Researcher: The site on this AsnC family transcriptional regulator from Caulobacter mirabilis sets a strand's backbone beside a helical surface that mixes greasy and charged side chains. How can a 94-residue minibinder satisfy both?

The target sequence is: MTRRRTITDEDLRMVALIEGRSRVHGREVARRLGVSNTTAWRMLSRLQVDGVTRQAVALRRDFVGGACECLAYLQGRWLGPGDMEAFESELIGDPAAHSAVRITGGYDYRVQAFHPDIVAADRWFSHLLAQPGVAGGKLVFLQTLFDRPCYAAAILGLDGEGDRPPGRREAAPGEHRAAGEGAEAP

The starting binder is: MADEFRVLPELEYTRLADGSGWALRMRIRVIYDEDRDGPPSPELERRADRQVDRDIREFREVVRENRRRYPRIGAELVIEVRFGGRTRRVRRRL

Predicted complex (target, then binder):
């Protein structure tokens, strides 16, 4: 947070070369950038020092079986001054909240968490519902089909080398609705 | 286990208009891809039923805990069974 500098298109282009990979190959990055191996590693290291990228070991969400991966959608009336700011501060301080975003479309926030079962997830969700200004919410449990961190390429609008899913060209309307209301939602 | 069904629960809370408490709607969706894996065997259907029964038991505990906080909470469970393109819906009060 406090370490962020302004991200540039060049930063995004560099990240697009490496994101989503289990290993970063400095020689390949150097080749694609037209720089020495030493320069490529220095450039990549600067992204991490600047806080543009980070490396971490993470459980793949598409391997999660039996555990409750859930999303909490929250809607508020936010009638009191500062209610939204206070709620966001509560989310930031909540160690069970692994990701939180503001959204549009009828809910105000989406918060991601893992819990061992429905009762544990509901206890956590009840804490969020109790915050001032909250008018309701929906707790959904999900099955991750795939988890593909390709954000930088997408932001730049790059359809590089087949890393974009084919579904973009498959906007055929009938397939998804042929089974009436029986279509599955991710 | 690529042939496994999925059971996806959902909880929705709406604050009552008078501010006195909550309305709780619960849903269990059972999803099986018949096009990928063929018609479900009776054994697979029994496994799905057992998982739904576990989720129902957890939902009863959710309701029980909520009633300690909000004794008059309205709680409704909808079970939606989806096999391929077919959907069946069963409604229960908890």
């Amino acid at each position: 947070m406090t370490r962020r500098r302004t991200i540039t298109d060049e930063d995004l282009r560099m990240v697009a070369l490496i994101e989503g990979r289990s290993r970063v190959h400095g020689r390949e990055v150097a080749r694609r950038l037209g720089v020495s191996n030493t320069t490529a590693w220095r450039m990549l290291s600067r992204l991490q020092v600047d806080g543009v990228t980070r490396q971490a070991v993470a459980l793949r969400r598409d391997f999660v079986g039996g555990a409750c991966e859930c999303l909490a959608y929250l809607q508020g009336r936010w009638l009191g001054p500062g209610d939204m700011e206070a709620f966001e501060s509560e989310l930031i301080g909540d160690p069970a909240a692994h990701s939180a975003v503001r959204i549009t479309g009828g809910y105000d926030y989406r918060v991601q968490a893992f819990h061992p079962d429905i009762v544990a997830a509901d206890r956590w969700f009840s804490h969020l519902l109790a915050q001032p200004g909250v008018a309701g919410g929906k707790l959904v449990f999900l099955q991750t089909l795939f988890d593909r961190p390709c954000y930088a390429a997408a932001i730049l609008g790059l359809d590089g080398e087949g890393d974009r899913p084919p579904g973009r060209r498959e906007a055929a309307p009938g397939e998804h609705r042929a089974a009436g209301e029986g279509a599955e939602a991710p | 286990m690529a042939d496994e069904f999925r059971v996806l629960p959902e909880l929705e809370y709406t604050r009552l208009a008078d501010g006195s408490g909550w309305a709780l709607r619960m849903r269990i969706r059972v999803i099986y891809d018949e096009d990928r894996d063929g018609p479900p065997s009776p054994e697979l259907e029994r496994r799905a039923d057992r998982q739904v029964d576990r989720d129902i038991r957890e939902f009863r505990e959710v309701v029980r805990e909520n009633r300690r906080r909000y004794p008059r909470i309205g709680a409704e469970l909808v079970i939606e069974v989806r096999f391929g393109g077919r959907t069946r819906r069963v409604r229960r009060r908890l």

Modeller: Every structure and binding effect here is computed, not measured. The binder starts with its first strand paired to the target's, and its helix against the target's Ile118, Val119 and Asp122. Residues numbered above 94 are the target's; the rest are the binder's unless I say otherwise.

Researcher: What does E10Q + E58I do?

Modeller: It ranks far lower than the start. Strand residue Glu10 forms a salt bridge with Lys138, and helix residue Glu58 hydrogen-bonds to Ile118's backbone. Glutamine lacks the charge and isoleucine the polar tip, but no reliable complex emerges to show which matters.

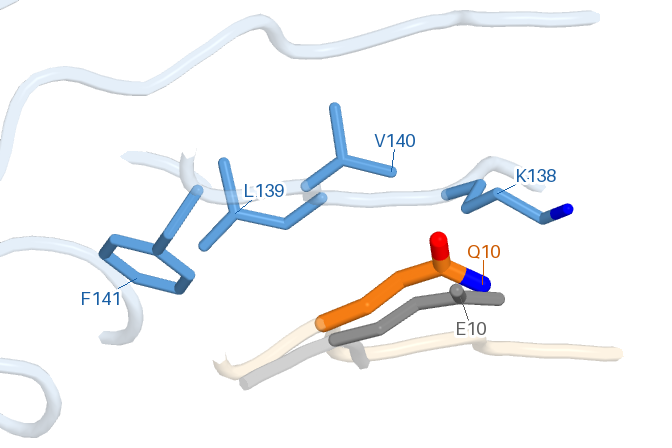
E10Q overlaid on the earlier pose near Lys138 and Val140, with the old side chain gray, the new orange and target residues blue. In every panel, a dashed line is a polar contact in that particular model; the text counts only contacts that most of the models share.

Researcher: And E58I + E65L?

Modeller: A large predicted loss, again without a dependable pose. Leucine cannot keep helix residue Glu65's salt bridge to Arg123, so this helix face may need some polarity.

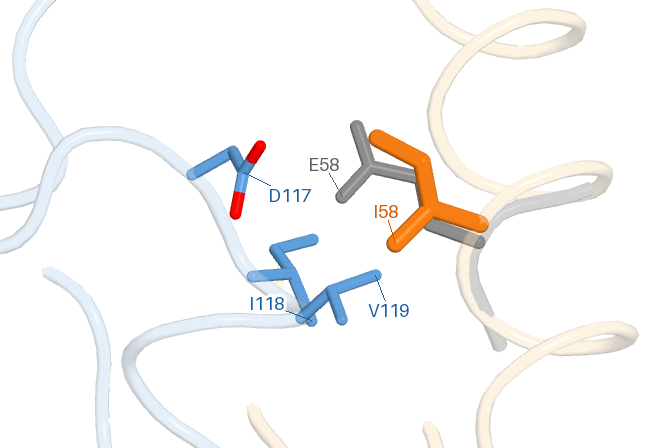
E58I beside the target's Asp117, Ile118 and Val119.

Researcher: How about E45R + N66H, both in the helix?

Modeller: That ranks higher and becomes the current lead. Asn66 only grazes Asp122, whereas histidine, which can donate and accept hydrogen bonds, engages both Asp122 and Ser126. Position 45 stays off the interface, making His66 the likelier cause, though the trial doesn't isolate it.

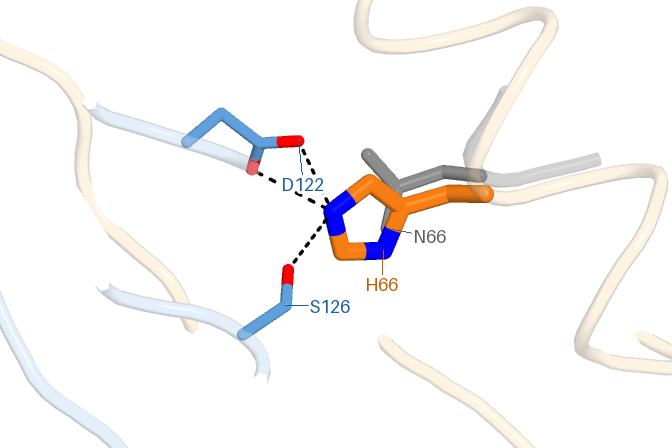
N66H with the target's Asp122 and Ser126.

Researcher: What about L11M + W22Q + D55E + E58M?

Modeller: It is predicted to bind far worse. Met11 keeps the strand pairing but trades Ile118 for Phe141. On the second strand, glutamine loses Trp22's contact with Leu129, Ala135 and Gly136. Glu55 only brushes Ile118, and Met58 gives up the hydrogen bond to its backbone.

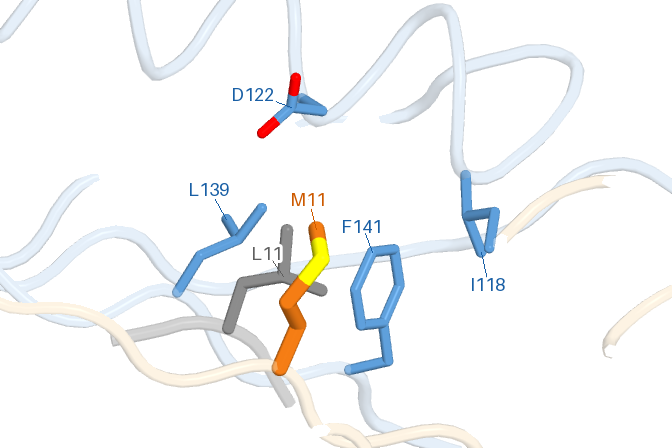
L11M among the target's Ile118, Asp122, Leu139 and Phe141.

Researcher: And L8I + E10S + W22D + D55M?

Modeller: This ranks lower. Ile8 loses Leu142, Ser10 loses the Lys138 salt bridge, Asp22 leaves the target, and Met55 scarcely reaches Ile118. The binder shifts, breaking backbone bonds from Pro9 to Phe141 and Leu11 to Leu139, so side chains may help hold the paired strands in place.

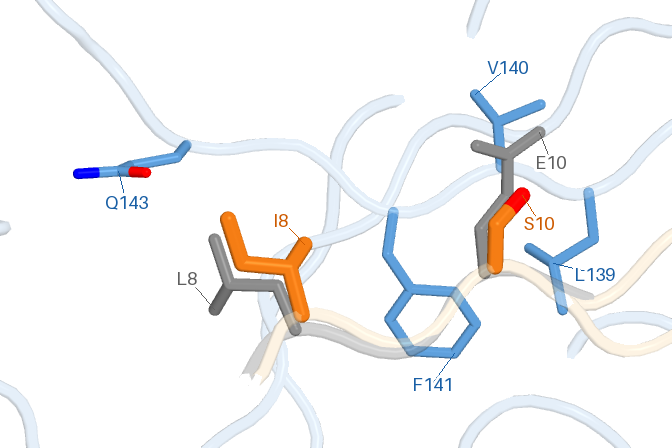
E10S and L8I near the target's Val140, Phe141 and Gln143, with the old binder overlaid on the new pose.

Researcher: What happens with Y13L + E65W?

Modeller: A large predicted loss, with no trustworthy pose. Tyr13, on the first strand, lies against Phe125 and Leu129 while hydrogen-bonding to Asp122. Leucine has neither ring nor hydroxyl, and Trp65 cannot form the Arg123 salt bridge.

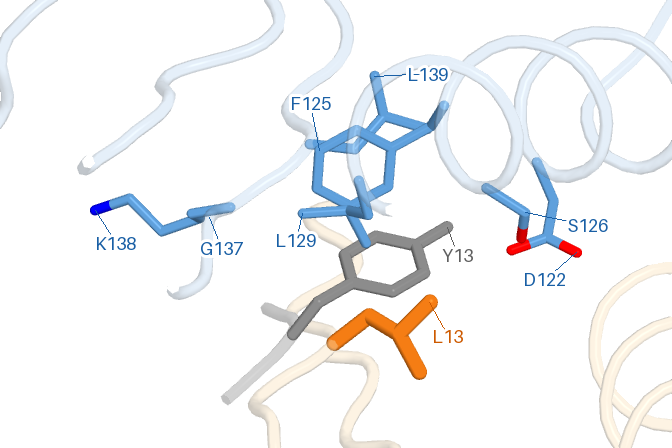
Y13L near the target's Asp122, Phe125 and Leu129.

Researcher: R6K + W22V?

Modeller: The pair is predicted to bind worse. Lys6, like the arginine, merely skims Gln143, but valine loses tryptophan's hold around Leu129. I suspect it is too short to cover that patch.

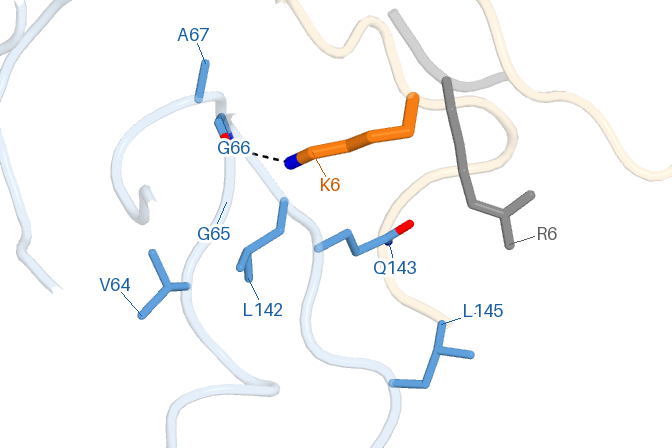
R6K near the target's Leu142, Gln143 and Leu145.

Researcher: How does L8F + E10Y fare?

Modeller: It ranks far lower. Phe8 keeps Leu142 and adds Gln143, while Tyr10 rests on Lys138 and Val140 without the salt bridge. The extra aromatic contact may not repay the lost charge pairing.

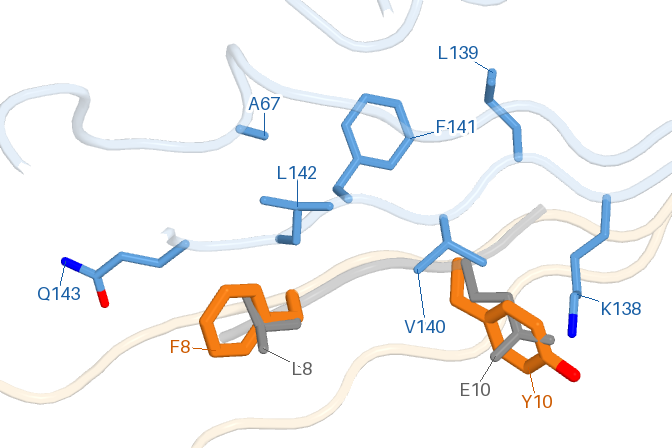
E10Y and L8F along the target's Lys138, Val140, Leu142 and Gln143.

Researcher: And P9Y + H66R?

Modeller: Predicted binding is far worse, and the pose uncertain. Pro9 nestles against Ile118 and Phe141, where tyrosine may be too bulky. Arginine might also miss His66's hydrogen bonds to Asp122 and Ser126.

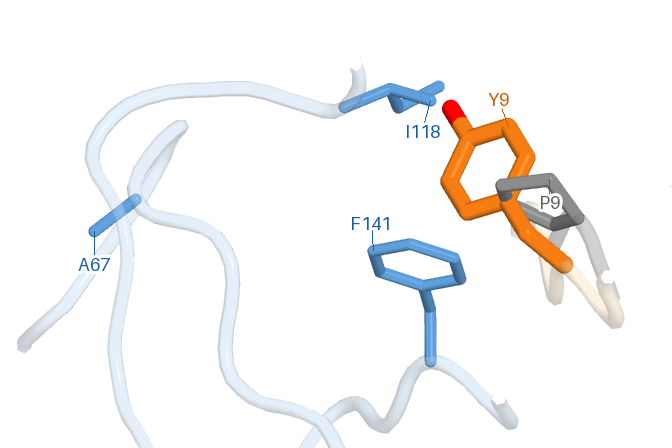
P9Y beside the target's Ala67, Ile118 and Phe141.

Researcher: What of E34A + V81T, in a loop and the third strand?

Modeller: A predicted gain, making this the current lead. Neither position touches the target steadily, before or after. Elsewhere, Met26 meets Ile118, Leu11 moves from Ile118 to Leu139, and His66 loses its Ser126 bond. These contacts don't clearly explain the gain.

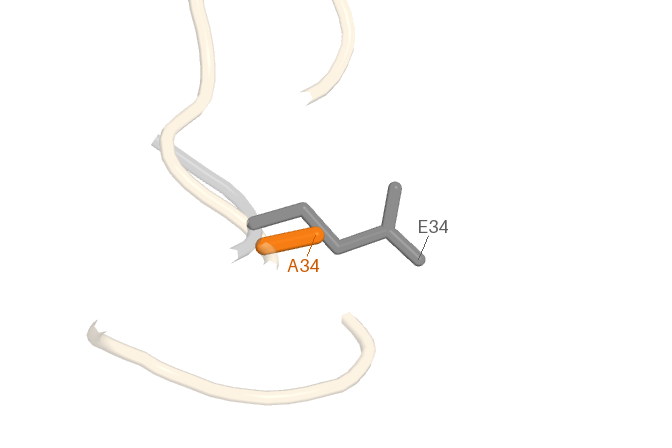
E34A, with no target residue close enough to draw.

Researcher: What about E4D + R6I + L11I + R27T?

Modeller: It ranks higher, and all four changes carry into the current lead. Ile6 just reaches Gln143, and Ile11 keeps the backbone bond to Leu139 but not the side-chain contact. Positions 4 and 27 stay off the target, while His66 regains Ser126. Branched isoleucine and threonine suit strands, which may help, but no change is isolated.

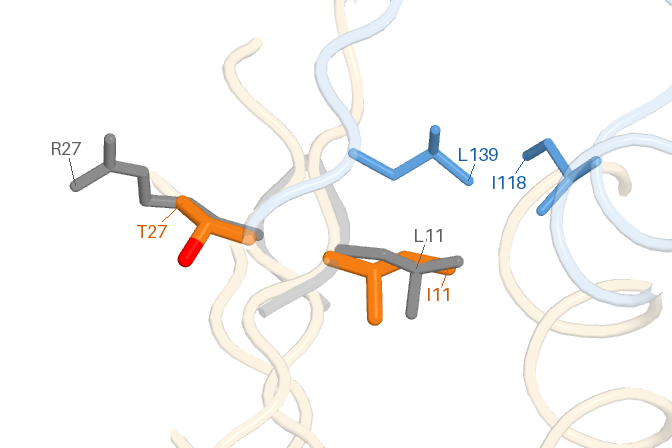
L11I and R27T with the target's Ile118 and Leu139.

Researcher: And I6D + I11W + E58W + E65D?

Modeller: That ranks far lower and yields no credible complex. Tryptophans could crowd the strand pairing at Leu139 and Glu58's place against Ile118, while the shorter Asp65 may fall short of Arg123.

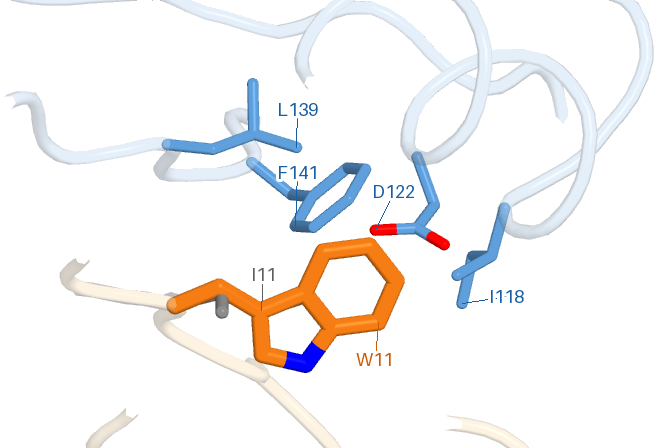
I11W among the target's Ile118, Asp122, Leu139 and Phe141.

Researcher: How about Y13F + R15F + M26Q + V62A?

Modeller: The predicted loss is large, with no reliable placement. The phenylalanines cannot make Tyr13's hydroxyl bond to Asp122 or Arg15's side-chain bonds to the Leu129 and Val134 backbone. Gln26 puts polarity where methionine meets Ile118, and Ala62 shrinks the helix's cover over Val119.

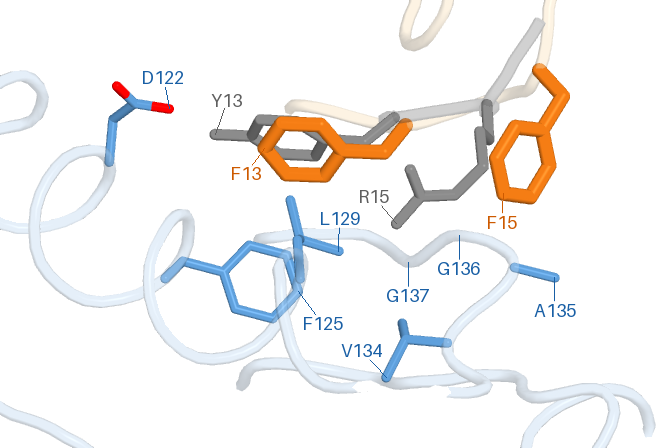
Y13F and R15F overlaid on the earlier pose near the target's Asp122, Phe125, Leu129 and Val134.

Researcher: R68E + Y70K?

Modeller: It is predicted to bind worse. These helix and loop positions have no lasting target contact in either version, and Val62 even gains Ile118, so the contacts leave this unexplained.

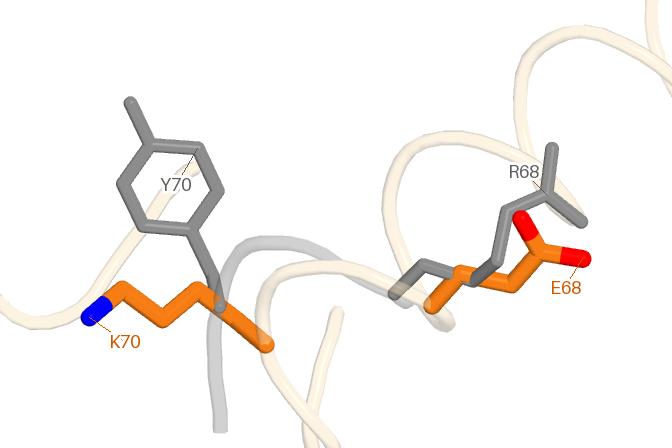
R68E and Y70K, with no target residue near enough to show.

Researcher: What does L44A + R45E + E58Q + G74T do?

Modeller: It ranks about level, so the current lead stays. Only position 58 touches the target. Glutamine keeps the Ile118 backbone bond, adds one to Val119's backbone, and removes a negative charge near Asp117. That suggests hydrogen bonding matters more than charge here.

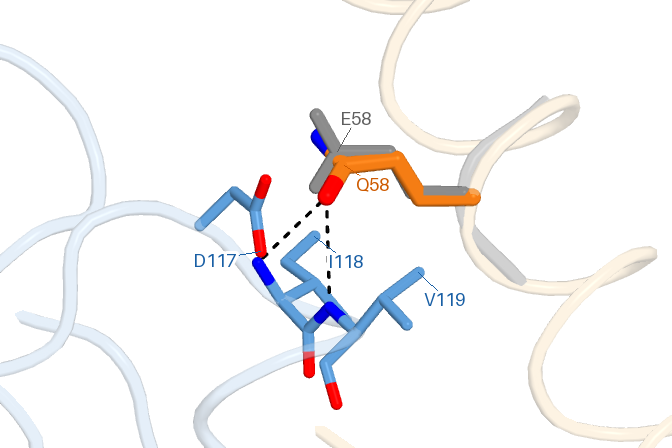
E58Q against the target's Asp117, Ile118 and Val119.

Researcher: And Y13F + D55N?

Modeller: A predicted loss. Phe13 retains the ring contacts and backbone pairing but cannot hydrogen-bond to Asp122. Asn55 meets Ile118 just as aspartate does, so the missing hydroxyl is the likelier cause.

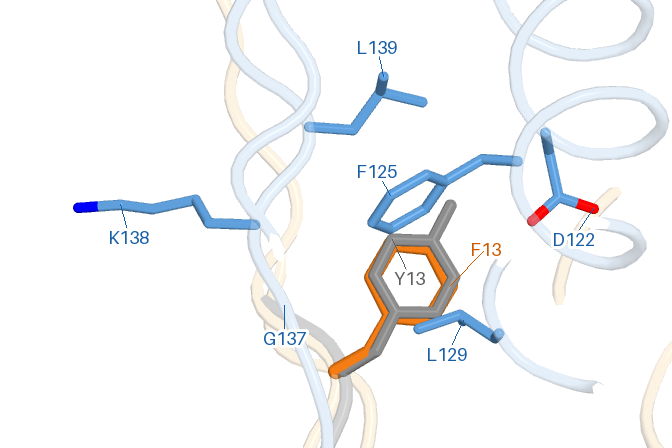
Y13F near the target's Asp122, Phe125 and Leu129.

Researcher: What about W22Y + D55Y?

Modeller: Predicted binding is essentially unchanged, and neither change is kept. Tyr22 still covers Leu129 and Gly136 and hydrogen-bonds to Leu129's backbone, while Arg15 loses its own bond there. Tyr55 keeps Ile118 and adds the target's Ala67. Another aromatic ring apparently serves at 22.

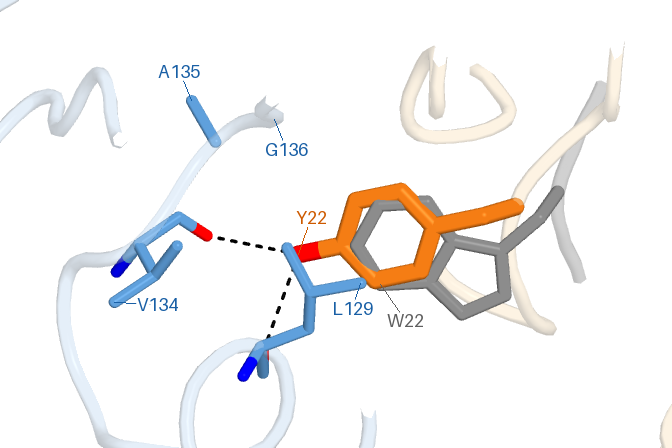
W22Y beside the target's Leu129, Ala135 and Gly136.

Researcher: Which design is best overall?

Modeller: The one carrying E4D + R6I + L11I + R27T + E34A + E45R + N66H + V81T, which is predicted to bind far better than the start, with a confidently modelled interface.

Its sequence is: MADDFIVLPEIEYTRLADGSGWALRMTIRVIYDADRDGPPSPELRRRADRQVDRDIREFREVVREHRRRYPRIGAELVIETRFGGRTRRVRRRL

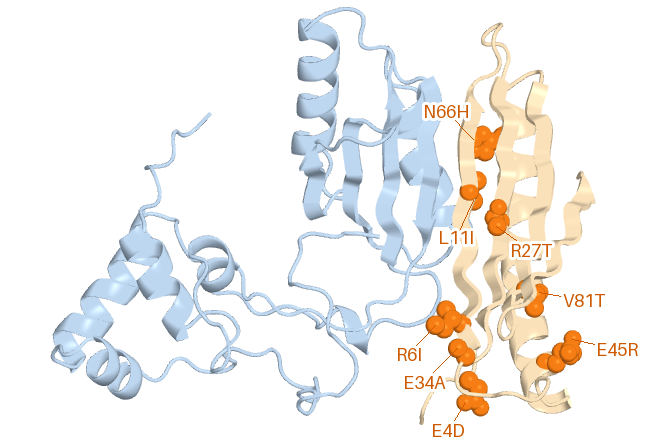
The final complex, with the target pale blue, the binder pale orange and side chains that differ from the start as orange spheres.

Researcher: So what does this target want?

Modeller: The predictions favor a binder strand paired through Pro9, Ile11, Tyr13 and Arg15 to the target's Phe141, Leu139, Gly137 and Ala135. They favor modest nonpolar side chains at 8, 9 and 11, glutamate at 10, tyrosine at 13 to reach Asp122, and an aromatic at 22 over Leu129.

On the helix, they favor glutamate or glutamine at 58 for Ile118's backbone, valine at 62 against Val119, glutamate at 65 for Arg123, and histidine at 66 for Asp122 and Ser126.

Changes came in groups, so individual roles remain inferences. Still, the predictions argue against bulky rings at 8 through 11, non-aromatic residues at 22, losing Tyr13's hydroxyl, and greasy replacements at 58 or 65.